# Mutating an antibody Fv against a DUF4250 domain-containing protein

The target was a DUF4250 domain-containing protein from the Terrabacteria group.

Target sequence: MDKDTLLKMDSYMALSIVNMKLRDEFSSLEDFARYYNIEIKEIQHKLSEIGYEYDCRTNRFISMI

Starting Fv, with heavy (H:) and light (L:) chains each numbered sequentially: VH: QVQLVQSGAEVKKPGSSVKVSCKASGYTSPNYTISWVRQAPGQGLEYLGIINMKDGRTNYNEKFKGRVTITADKSTSTAYMELSSLRSEDTAVYYCARSLLGIGPPYDAFDVWGQGTMVTVSS VL: DVVMTQSPLSLPVTLGQPASISCRSSQSLLSSSGDNKLYWFQQRPGQSPRRLIYKASNRSSGVPDRFSGSGSGTDFTLKISRVEAEDVGVYYCMQRIQLPYTFGQGTKLEIK

Predicted starting complex, target first:
């Protein structure tokens, strides 16, 4: 998975993938973003479009609708 | 520019139901929510619930548990709020308000409000 | 539910003078992303509410710069540097940190 693929895919699919990787591979959104060379704002923007925001306490994007 | 246009005023008897519509005109972006807020005469604002216009997810204020149903027709960009088992204290102006989903200046909550719909519940 | 408490509830102001409205929440409104989920609305007589301030300190488009918001966590303030006649109305704070969204009681601003 690379930056362009993640940012271009359907936002619900991206949510599923990002949350899976945060659960399994990365301890923070910062670590995830650094590894894939993605600006934190870019992934936050993509997922906020479907009403999801990053929660650092649980290390996942959660619904804020 | 986006406008939210609501259905007209209603006069209802106790125990009946009312359904208020809220149509978003001039807007084609898929990523927004419609919230419902009411204001009894001389009183403050009270949140009723919200619907995600893209995926249909809803949340309701527990205070109105079981009496409020919010639905959407995406093909007409219209949200509906139905309040059942009406009582005199439900007399209020009912507003819809839009929130854009996303990050940045246009994304945030309650940036556009409908004109309001007066619902009067009287015997 | 997050309780939002405004003070004062009635605010008579001399035209051209500053005005200040306080809003306090029963829980922190600071999100994990660093945003304060606090919003200010103005309702002029006979009109729908209109958003003035989003995320505690950002003016909405078309809102005069005499309006400013400040604060973080649980204590927030809306200031009007010089009150004009068109500023008459009721001002509400709202939190969006958790559902259900909740409003303060409102502050009625009047010209004395």
């Amino acid at each position: 998975m690379d930056k362009d693929t993640l940012l271009k895919m359907d936002s619900y699919m991206a949510l599923s993938i990002v949350n899976m990787k945060l659960r399994d591979e990365f301890s923070s959104l910062e670590d995830f973003a650094r590894y894939y060379n993605i600006e934190i704002k870019e992934i936050q923007h993509k997922l906020s479009e479907i009403g999801y925001e990053y929660d650092c306490r649980t290390n996942r994007f959660i619904s804020m609708i | 520019q986006v406008q939210l246009v609501q259905s007209g005023a209603e006069v209802k008897k106790p125990g009946s139901s009312v359904k208020v519509s809220c149509k978003a005109s001039g807007y084609t972006s898929p990523n927004y929510t419609i919230s419902w807020v009411r204001q009894a005469p001389g009183q403050g604002l009270e949140y009723l619930g919200i619907i995600n216009m893209k995926d249909g997810r809803t949340n309701y204020n527990e205070k109105f548990k079981g009496r409020v149903t919010i639905t959407a027709d995406k093909s007409t960009s219209t949200a509906y709020m139905e309040l059942s088992s009406l009582r005199s204290e439900d007399t209020a102006v009912y507003y819809c308000a839009r929130s854009l989903l996303g990050i940045g200046p246009p994304y945030d909550a309650f940036d556009v409000w409908g004109q309001g719909t007066m619902v009067t519940v009287s015997s | 539910d997050v309780v939002m408490t405004q003070s004062p509830l009635s605010l008579p102001v001399t035209l051209g003078q500053p005005a200040s409205i306080s809003c306090r929440s029963s829980q922190s409104l600071l999100s994990s992303s660093g945003d304060n989920k606090l919003y200010w609305f103005q309702q002029r007589p006979g009109q729908s509410p209109r958003r003035l301030i989003y995320k505690a300190s950002n003016r909405s488009s078309g809102v005069p710069d005499r309006f400013s918001g400040s604060g973080s966590g649980t204590d927030f303030t809306l200031k009007i540097s010089r009150v004009e006649a068109e500023d008459v109305g009721v001002y509400y704070c709202m939190q969006r940190i958790q559902l259900p969204y909740t409003f303060g009681q409102g502050t009625k601003l009047e010209i004395k």

All structures and binding outcomes here were predicted by computation, not measured.

## Step 1: H:Asp55Val

H:Asp55Val replaced an acidic CDR-H2 residue whose contacts were unknown, because the starting design could not be placed reliably on the target. The swap gave a weaker predicted binder and was dropped. The variant's placement was also uncertain, leaving the loss unexplained.

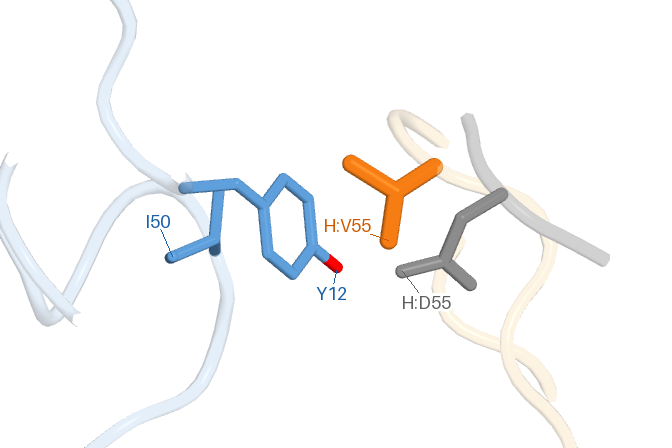
H:Asp55Val, with the old side chain in gray, the new in orange, and target Tyr12 and Ile50 in blue. Throughout, dashed lines are the polar contacts of just the one model drawn; the text follows the consensus of the predictions, so the two can differ.

## Step 2: H:Thr33Tyr, H:Leu101His, L:Ser32Val

H:Thr33Tyr, H:Leu101His and L:Ser32Val altered CDR-H1, CDR-H3 and CDR-L1, again at residues without known partners. According to the prediction, this variant bound worse than the starting design. No dependable pose emerged, and no single mutation could be blamed.

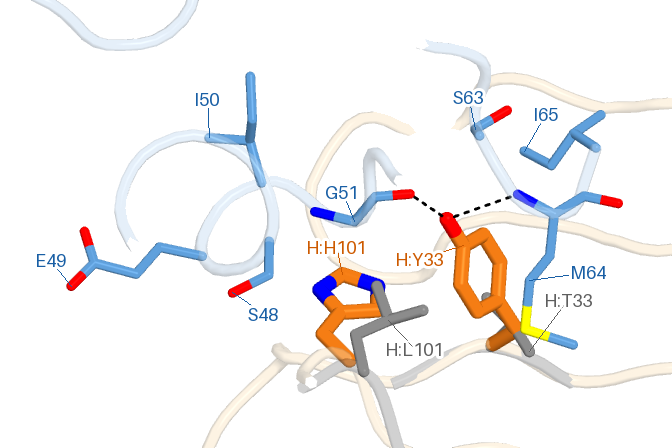
H:Thr33Tyr and H:Leu101His near target Glu49, Ile50 and Ile65, with the old binder superimposed on the new pose.

## Step 3: H:Leu101Asn

H:Leu101Asn exchanged the same CDR-H3 leucine for a polar amide. Predicted engagement with the target faded, so the starting design remained the best so far. Losing hydrophobic surface may have mattered, but there were no trustworthy contacts to confirm it.

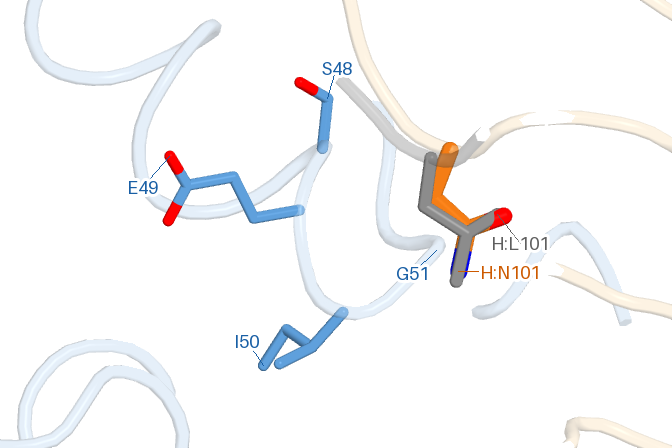
H:Leu101Asn beside target Ser48, Glu49, Ile50 and Gly51.

## Step 4: L:Ser33Ile

L:Ser33Ile replaced a CDR-L1 serine of unknown contacts with a branched hydrocarbon. The prediction placed it above the starting design, and it was carried forward. The complex now had a well-defined pose, with L:Ile33 against target Gln44 and Glu53. Both have methylene groups beneath their polar tips, which isoleucine probably covered better than serine could.

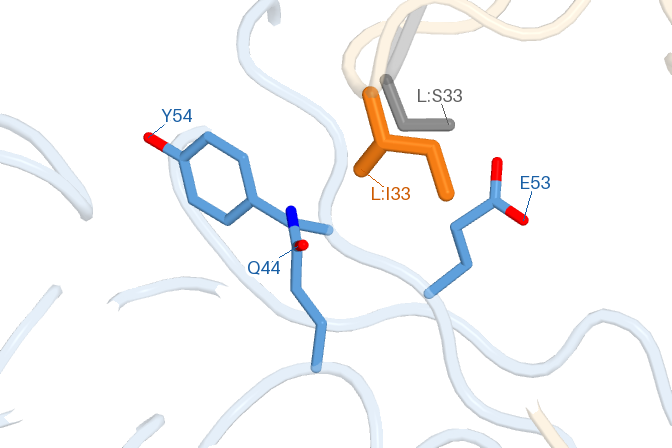
L:Ser33Ile with target Gln44, Glu53 and Tyr54.

## Step 5: H:Asn52Val, H:Leu101Lys, L:Ser31Tyr

H:Asn52Val, H:Leu101Lys and L:Ser31Tyr came together. The asparagine had grazed target Ile50 and Ile65, the leucine had rested on Glu49 and Gly51, and the serine had hydrogen-bonded to Glu53. With these mutations, the modeled Fv bound far less tightly than the best design so far. Its pose became uncertain, obscuring the cause, although offering a lysine to target Glu49 evidently did not suffice.

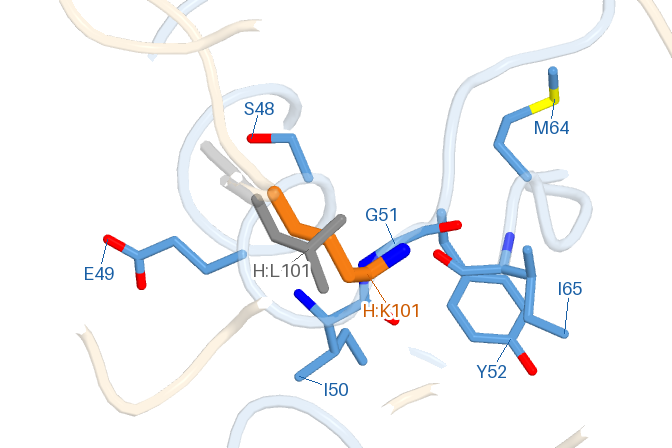
H:Leu101Lys, overlaid on the earlier pose, near target Ser48, Glu49 and Gly51.

## Step 6: H:Thr58Lys

H:Thr58Lys changed a CDR-H2 residue that only brushed target Ile65. Relative to the best design so far, the predicted interaction was neither clearly stronger nor weaker, and the mutation was not adopted. Lysine found no lasting partner, suggesting that the threonine's contact had contributed little.

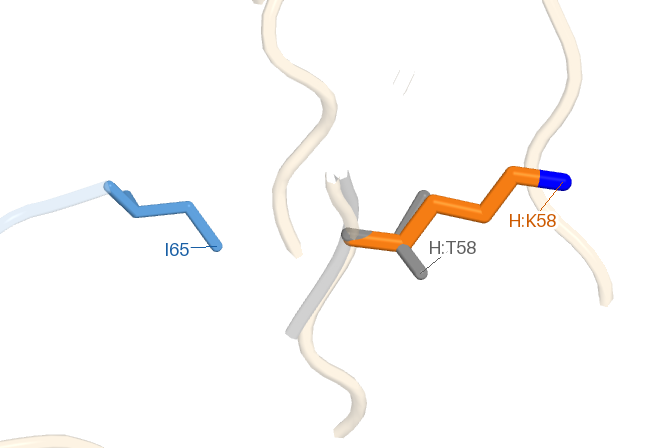
H:Thr58Lys and target Ile65.

## Step 7: H:Arg57Leu, L:Ser32Met, L:Ile97Leu

This step combined H:Arg57Leu, L:Ser32Met and L:Ile97Leu. H:Arg57 had lain against target Tyr52 and Ile65 while hydrogen-bonding to Tyr52, Ser63 and the Ile50 backbone. L:Ser32 had fitted against target Tyr54, Asp55 and Cys56, bonding to the Cys56 backbone, and L:Ile97 had skimmed target Met64.

The swaps produced a much weaker predicted binder than the best design so far, with no reliable pose. Neither leucine nor methionine could reproduce those hydrogen bonds, a plausible cause, though the mutations were not separated.

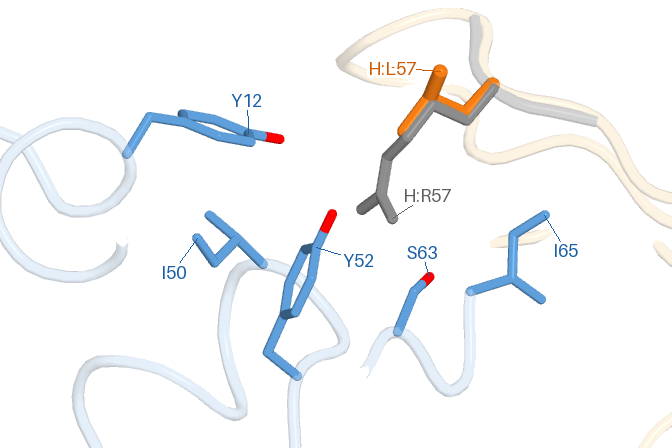
H:Arg57Leu, overlaid on the earlier pose, among target Ile50, Tyr52, Ser63 and Ile65.

## Step 8: H:Met53Pro, H:Thr58Lys, H:Asn59Asp

H:Met53Pro, H:Thr58Lys and H:Asn59Asp all fell in CDR-H2. The methionine had made no persistent contact, and the other two had lightly touched target Ile65. According to the prediction, the variant bound better than the best design so far, and all three mutations were kept.

None of the new residues held a steady contact. Elsewhere, H:Arg57 gained a hydrogen bond to the target Gly51 backbone, and the backbones of H:Gly102 and target Ser48 formed another, although L:Asp35 approached the like-charged target Glu53. The benefit was probably indirect, perhaps through loop shape. Since H:Thr58Lys alone had been neutral, it presumably required at least one of the other mutations.

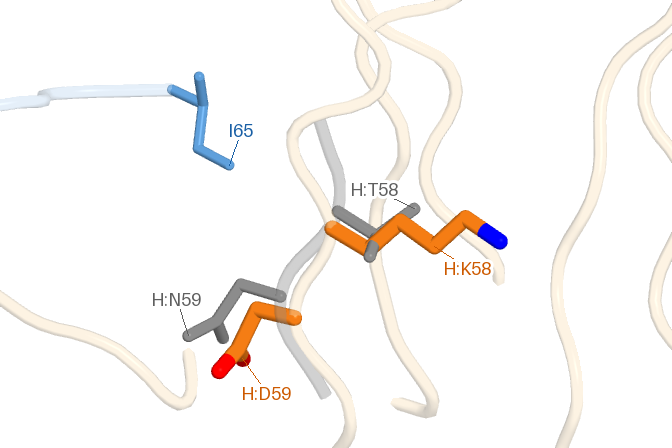
H:Thr58Lys and H:Asn59Asp with target Ile65.

## Step 9: L:Lys37Arg

L:Lys37Arg preserved the charge of a CDR-L1 residue that formed a salt bridge with target Glu53. Predicted engagement fell sharply from that of the best design so far, and the Fv no longer had a definite placement. Charge alone was apparently insufficient: the broad guanidinium group may not have fitted where lysine's compact amine did.

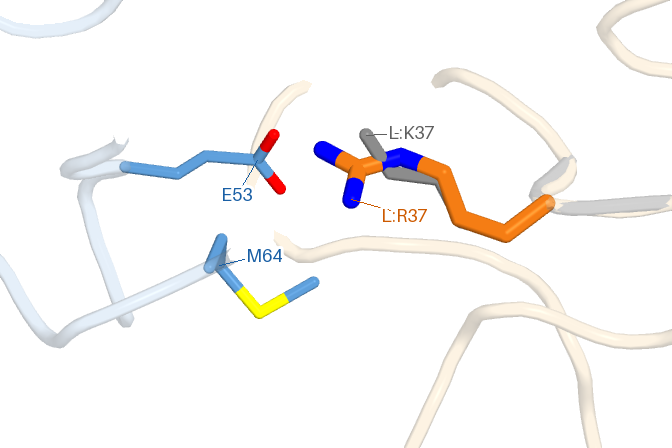
L:Lys37Arg, overlaid on the earlier pose, with target Glu53 and Met64.

## Step 10: H:Asn52Phe

H:Asn52Phe put an aromatic ring where asparagine had only just reached target Ile50. The prediction placed the variant far above the best design so far, which it replaced.

H:Phe52 packed against target Ile50 and Ile65, and burying these nonpolar side chains probably drove the gain. CDR-H3 also adjusted: the H:Ile103 backbone hydrogen-bonded to target His45, H:Tyr107 settled against that histidine, and H:Gly102 moved its bond from the backbone to the side chain of target Ser48. Meanwhile, H:Leu101 left target Gly51, and L:Ser31 lost its bond to target Glu53.

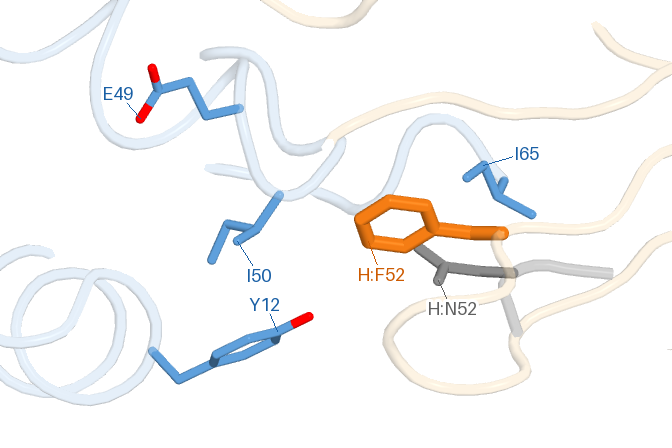
H:Asn52Phe among target Tyr12, Glu49, Ile50 and Ile65.

## Step 11: H:Gly102Ser

H:Gly102Ser added a side chain to the glycine whose backbone bonded to target Ser48. With it, the modeled Fv bound less tightly than the best design so far. Serine lacked that bond and merely brushed target Glu49. H:Ile103 lost its packing against target Gln44 and His45, and H:Tyr107 also left His45. The loop probably needed glycine's small size or backbone freedom to lie close.

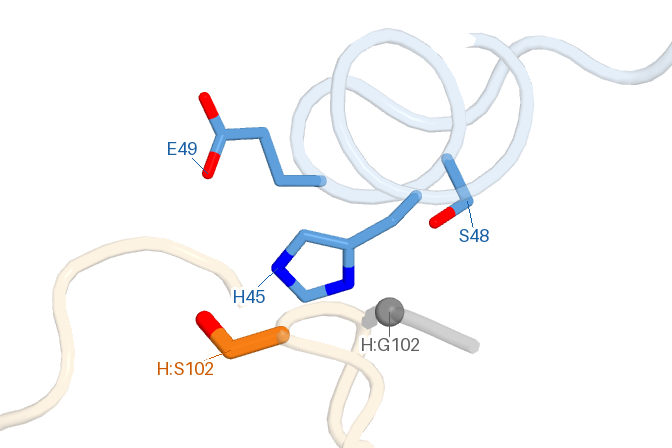
H:Gly102Ser beside target His45, Ser48 and Glu49.

## Step 12: H:Asn31Pro, H:Asp55Glu, H:Tyr107Val

H:Asn31Pro, H:Asp55Glu and H:Tyr107Val changed residues lying against target Glu49, Tyr12 and His45, respectively; the aspartate also hydrogen-bonded to Tyr12. Relative to the best design so far, the predicted interaction became much weaker. No convincing pose remained. Proline's backbone constraint or the missing aromatic ring could have contributed, but neither was examined alone.

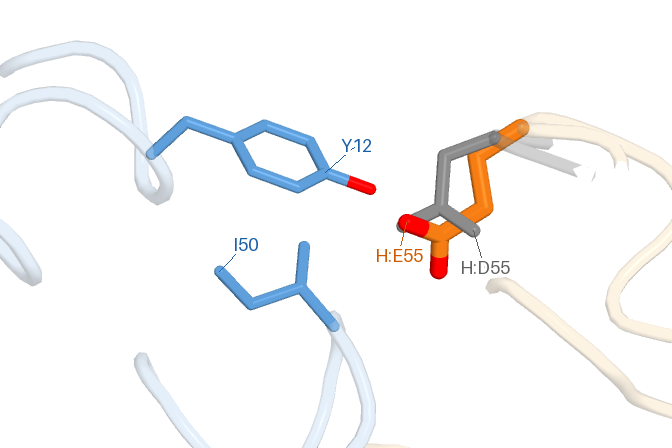
H:Asp55Glu, overlaid on the earlier pose, near target Tyr12 and Ile50.

## Step 13: H:Lys58Met, H:Leu101Thr, L:Leu99Met

Next came H:Lys58Met, H:Leu101Thr and L:Leu99Met. H:Lys58 had grazed target Ile65, L:Leu99 in CDR-L3 had packed against it, and H:Leu101 had covered target Glu49. The exchanges left a far weaker predicted binder than the best design so far.

Neither methionine kept a stable contact, and H:Tyr107 left target His45. H:Thr101 stayed on target Glu49 and bonded to its backbone, while L:Tyr101 bonded to the target Met64 backbone. The new hydrogen bonds apparently did not repay the lost packing.

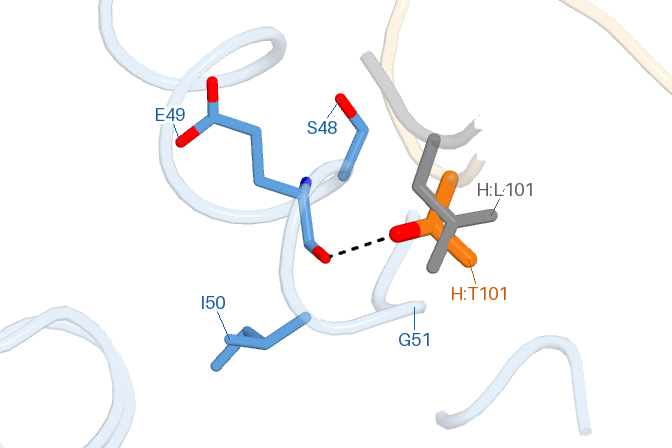
H:Leu101Thr alongside target Ser48, Glu49, Ile50 and Gly51.

## Step 14: H:Leu101Glu, L:Ser31Arg, L:Leu99Ile

H:Leu101Glu, L:Ser31Arg and L:Leu99Ile replaced the leucines on target Glu49 and Ile65 and a serine in slight contact with Glu53. According to the prediction, the variant bound far worse than the best design so far.

L:Ile99 preserved its packing, but H:Glu101 only skimmed target Ser48, possibly repelled by Glu49. L:Arg31 formed salt bridges with target Glu53 and Asp55, yet also approached target Arg57. Next to it, L:Ser32 lost its packing on target Asp55 and its bond to Cys56, and L:Ile33 left target Glu53. Repulsion and disturbed neighbors may have outweighed the salt bridges.

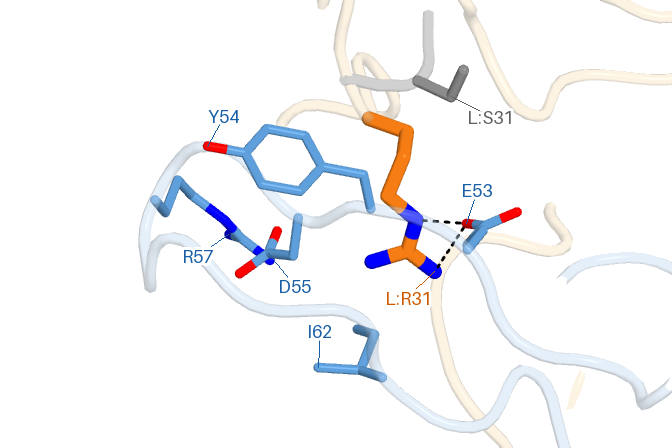
L:Ser31Arg with target Glu53, Asp55 and Arg57.

## Step 15: H:Phe52Leu

H:Phe52Leu removed the ring that lay against target Ile50 and Ile65. Predicted engagement remained about steady, and the best design so far kept its phenylalanine. Leucine packed only against target Ile65, suggesting that a sizable hydrophobic group there mattered more than aromaticity.

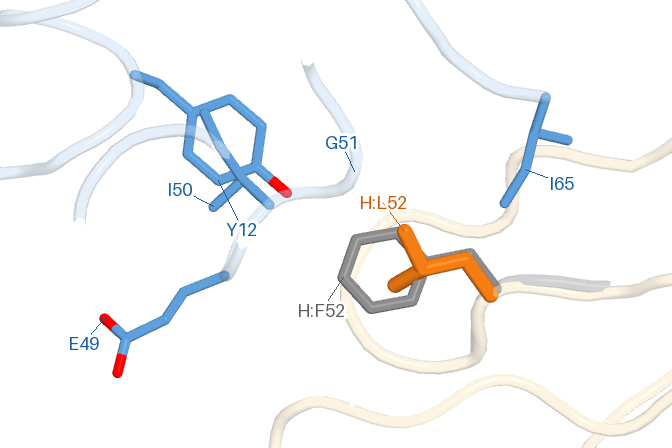
H:Phe52Leu near target Tyr12, Ile50 and Ile65.

## Step 16: H:Thr33Gly, H:Lys54Arg, L:Leu99Arg

H:Thr33Gly, H:Lys54Arg and L:Leu99Arg were made together. The threonine had brushed target Ile65, the lysine had brushed Tyr12 and Ile50, and the leucine had rested on Ile65. The prediction placed this variant far below the best design so far.

H:Gly33 had no steady partner, H:Arg54 stayed peripheral, and L:Arg99 both packed against target Ile65 and bonded to its backbone. Despite other new contacts, H:Leu101 shifted from target Glu49 to Gly51, and target His45 lost its bond to H:Ile103 and its packing with H:Tyr107. This CDR-H3 rearrangement may explain the decline.

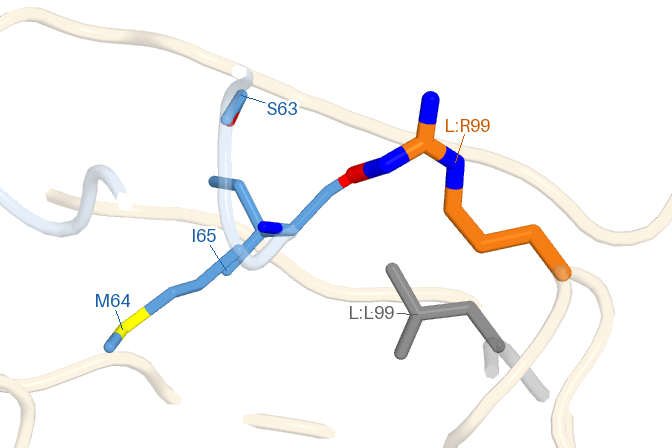
L:Leu99Arg beside target Ser63, Met64 and Ile65.

## Step 17: H:Phe52Leu, H:Asp55Glu, H:Ile103Gly

H:Phe52Leu and H:Asp55Glu, at the contacts with target Ile50, Ile65 and Tyr12, were joined by H:Ile103Gly. The isoleucine had spanned target Gln44, His45 and Ser48. With all three, the modeled Fv bound much less tightly than the best design so far.

H:Glu55 retained the interactions with target Tyr12, but H:Leu52 made only glancing contacts, H:Gly103 had no lasting ones, and H:Gly102 and H:Tyr107 lost their holds on target Ser48 and His45. Removing the isoleucine was a plausible cause, though its effect was not isolated.

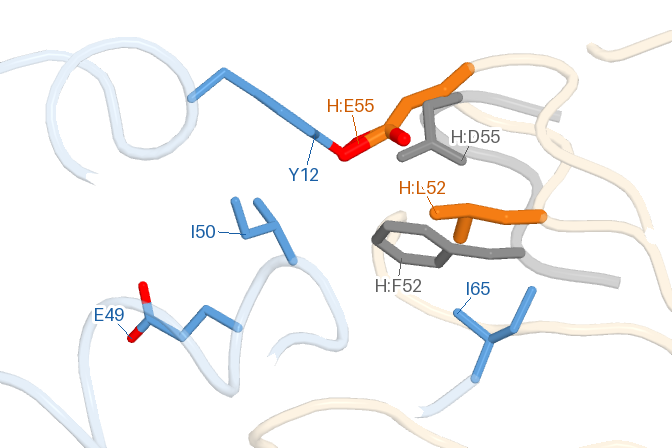
H:Phe52Leu and H:Asp55Glu with target Tyr12, Glu49, Ile50 and Ile65.

## The resulting design and the target's preferences

The best design overall came from step 10 and carried L:Ser33Ile, H:Asn52Phe, H:Met53Pro, H:Thr58Lys and H:Asn59Asp. It had a confidently modeled interface and was predicted to bind far better than the start.

Final sequences: VH: QVQLVQSGAEVKKPGSSVKVSCKASGYTSPNYTISWVRQAPGQGLEYLGIIFPKDGRKDYNEKFKGRVTITADKSTSTAYMELSSLRSEDTAVYYCARSLLGIGPPYDAFDVWGQGTMVTVSS VL: DVVMTQSPLSLPVTLGQPASISCRSSQSLLSSIGDNKLYWFQQRPGQSPRRLIYKASNRSSGVPDRFSGSGSGTDFTLKISRVEAEDVGVYYCMQRIQLPYTFGQGTKLEIK

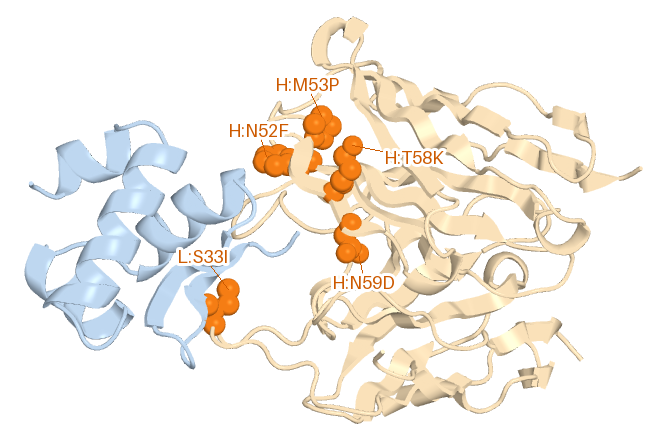
The whole final complex, with the target in pale blue, the binder in pale orange and side chains differing from the start as orange spheres.

The predictions most directly favored hydrophobic side chains at two sites: isoleucine at L:33 against target Gln44 and Glu53, and phenylalanine or leucine at H:52 against target Ile65. Single mutations also supported lysine at L:37 for the salt bridge to target Glu53, glycine at H:102 beside target Ser48, and, in the poorly placed starting design, H:Asp55 and H:Leu101, which eventually met target Tyr12 and Glu49.

Combined mutations gave less certain support to the hydrogen bonds of H:Arg57 and L:Ser32, to H:Ile103 and H:Tyr107 around target His45, and to L:Leu99 on target Ile65. Position H:58 appeared tolerant.

The predictions disfavored arginine at L:37, serine at H:102, and every variant with a polar or charged residue at H:101. They also argued against gaining hydrogen bonds or salt bridges at the expense of the close packing of CDR-H3 and CDR-L1.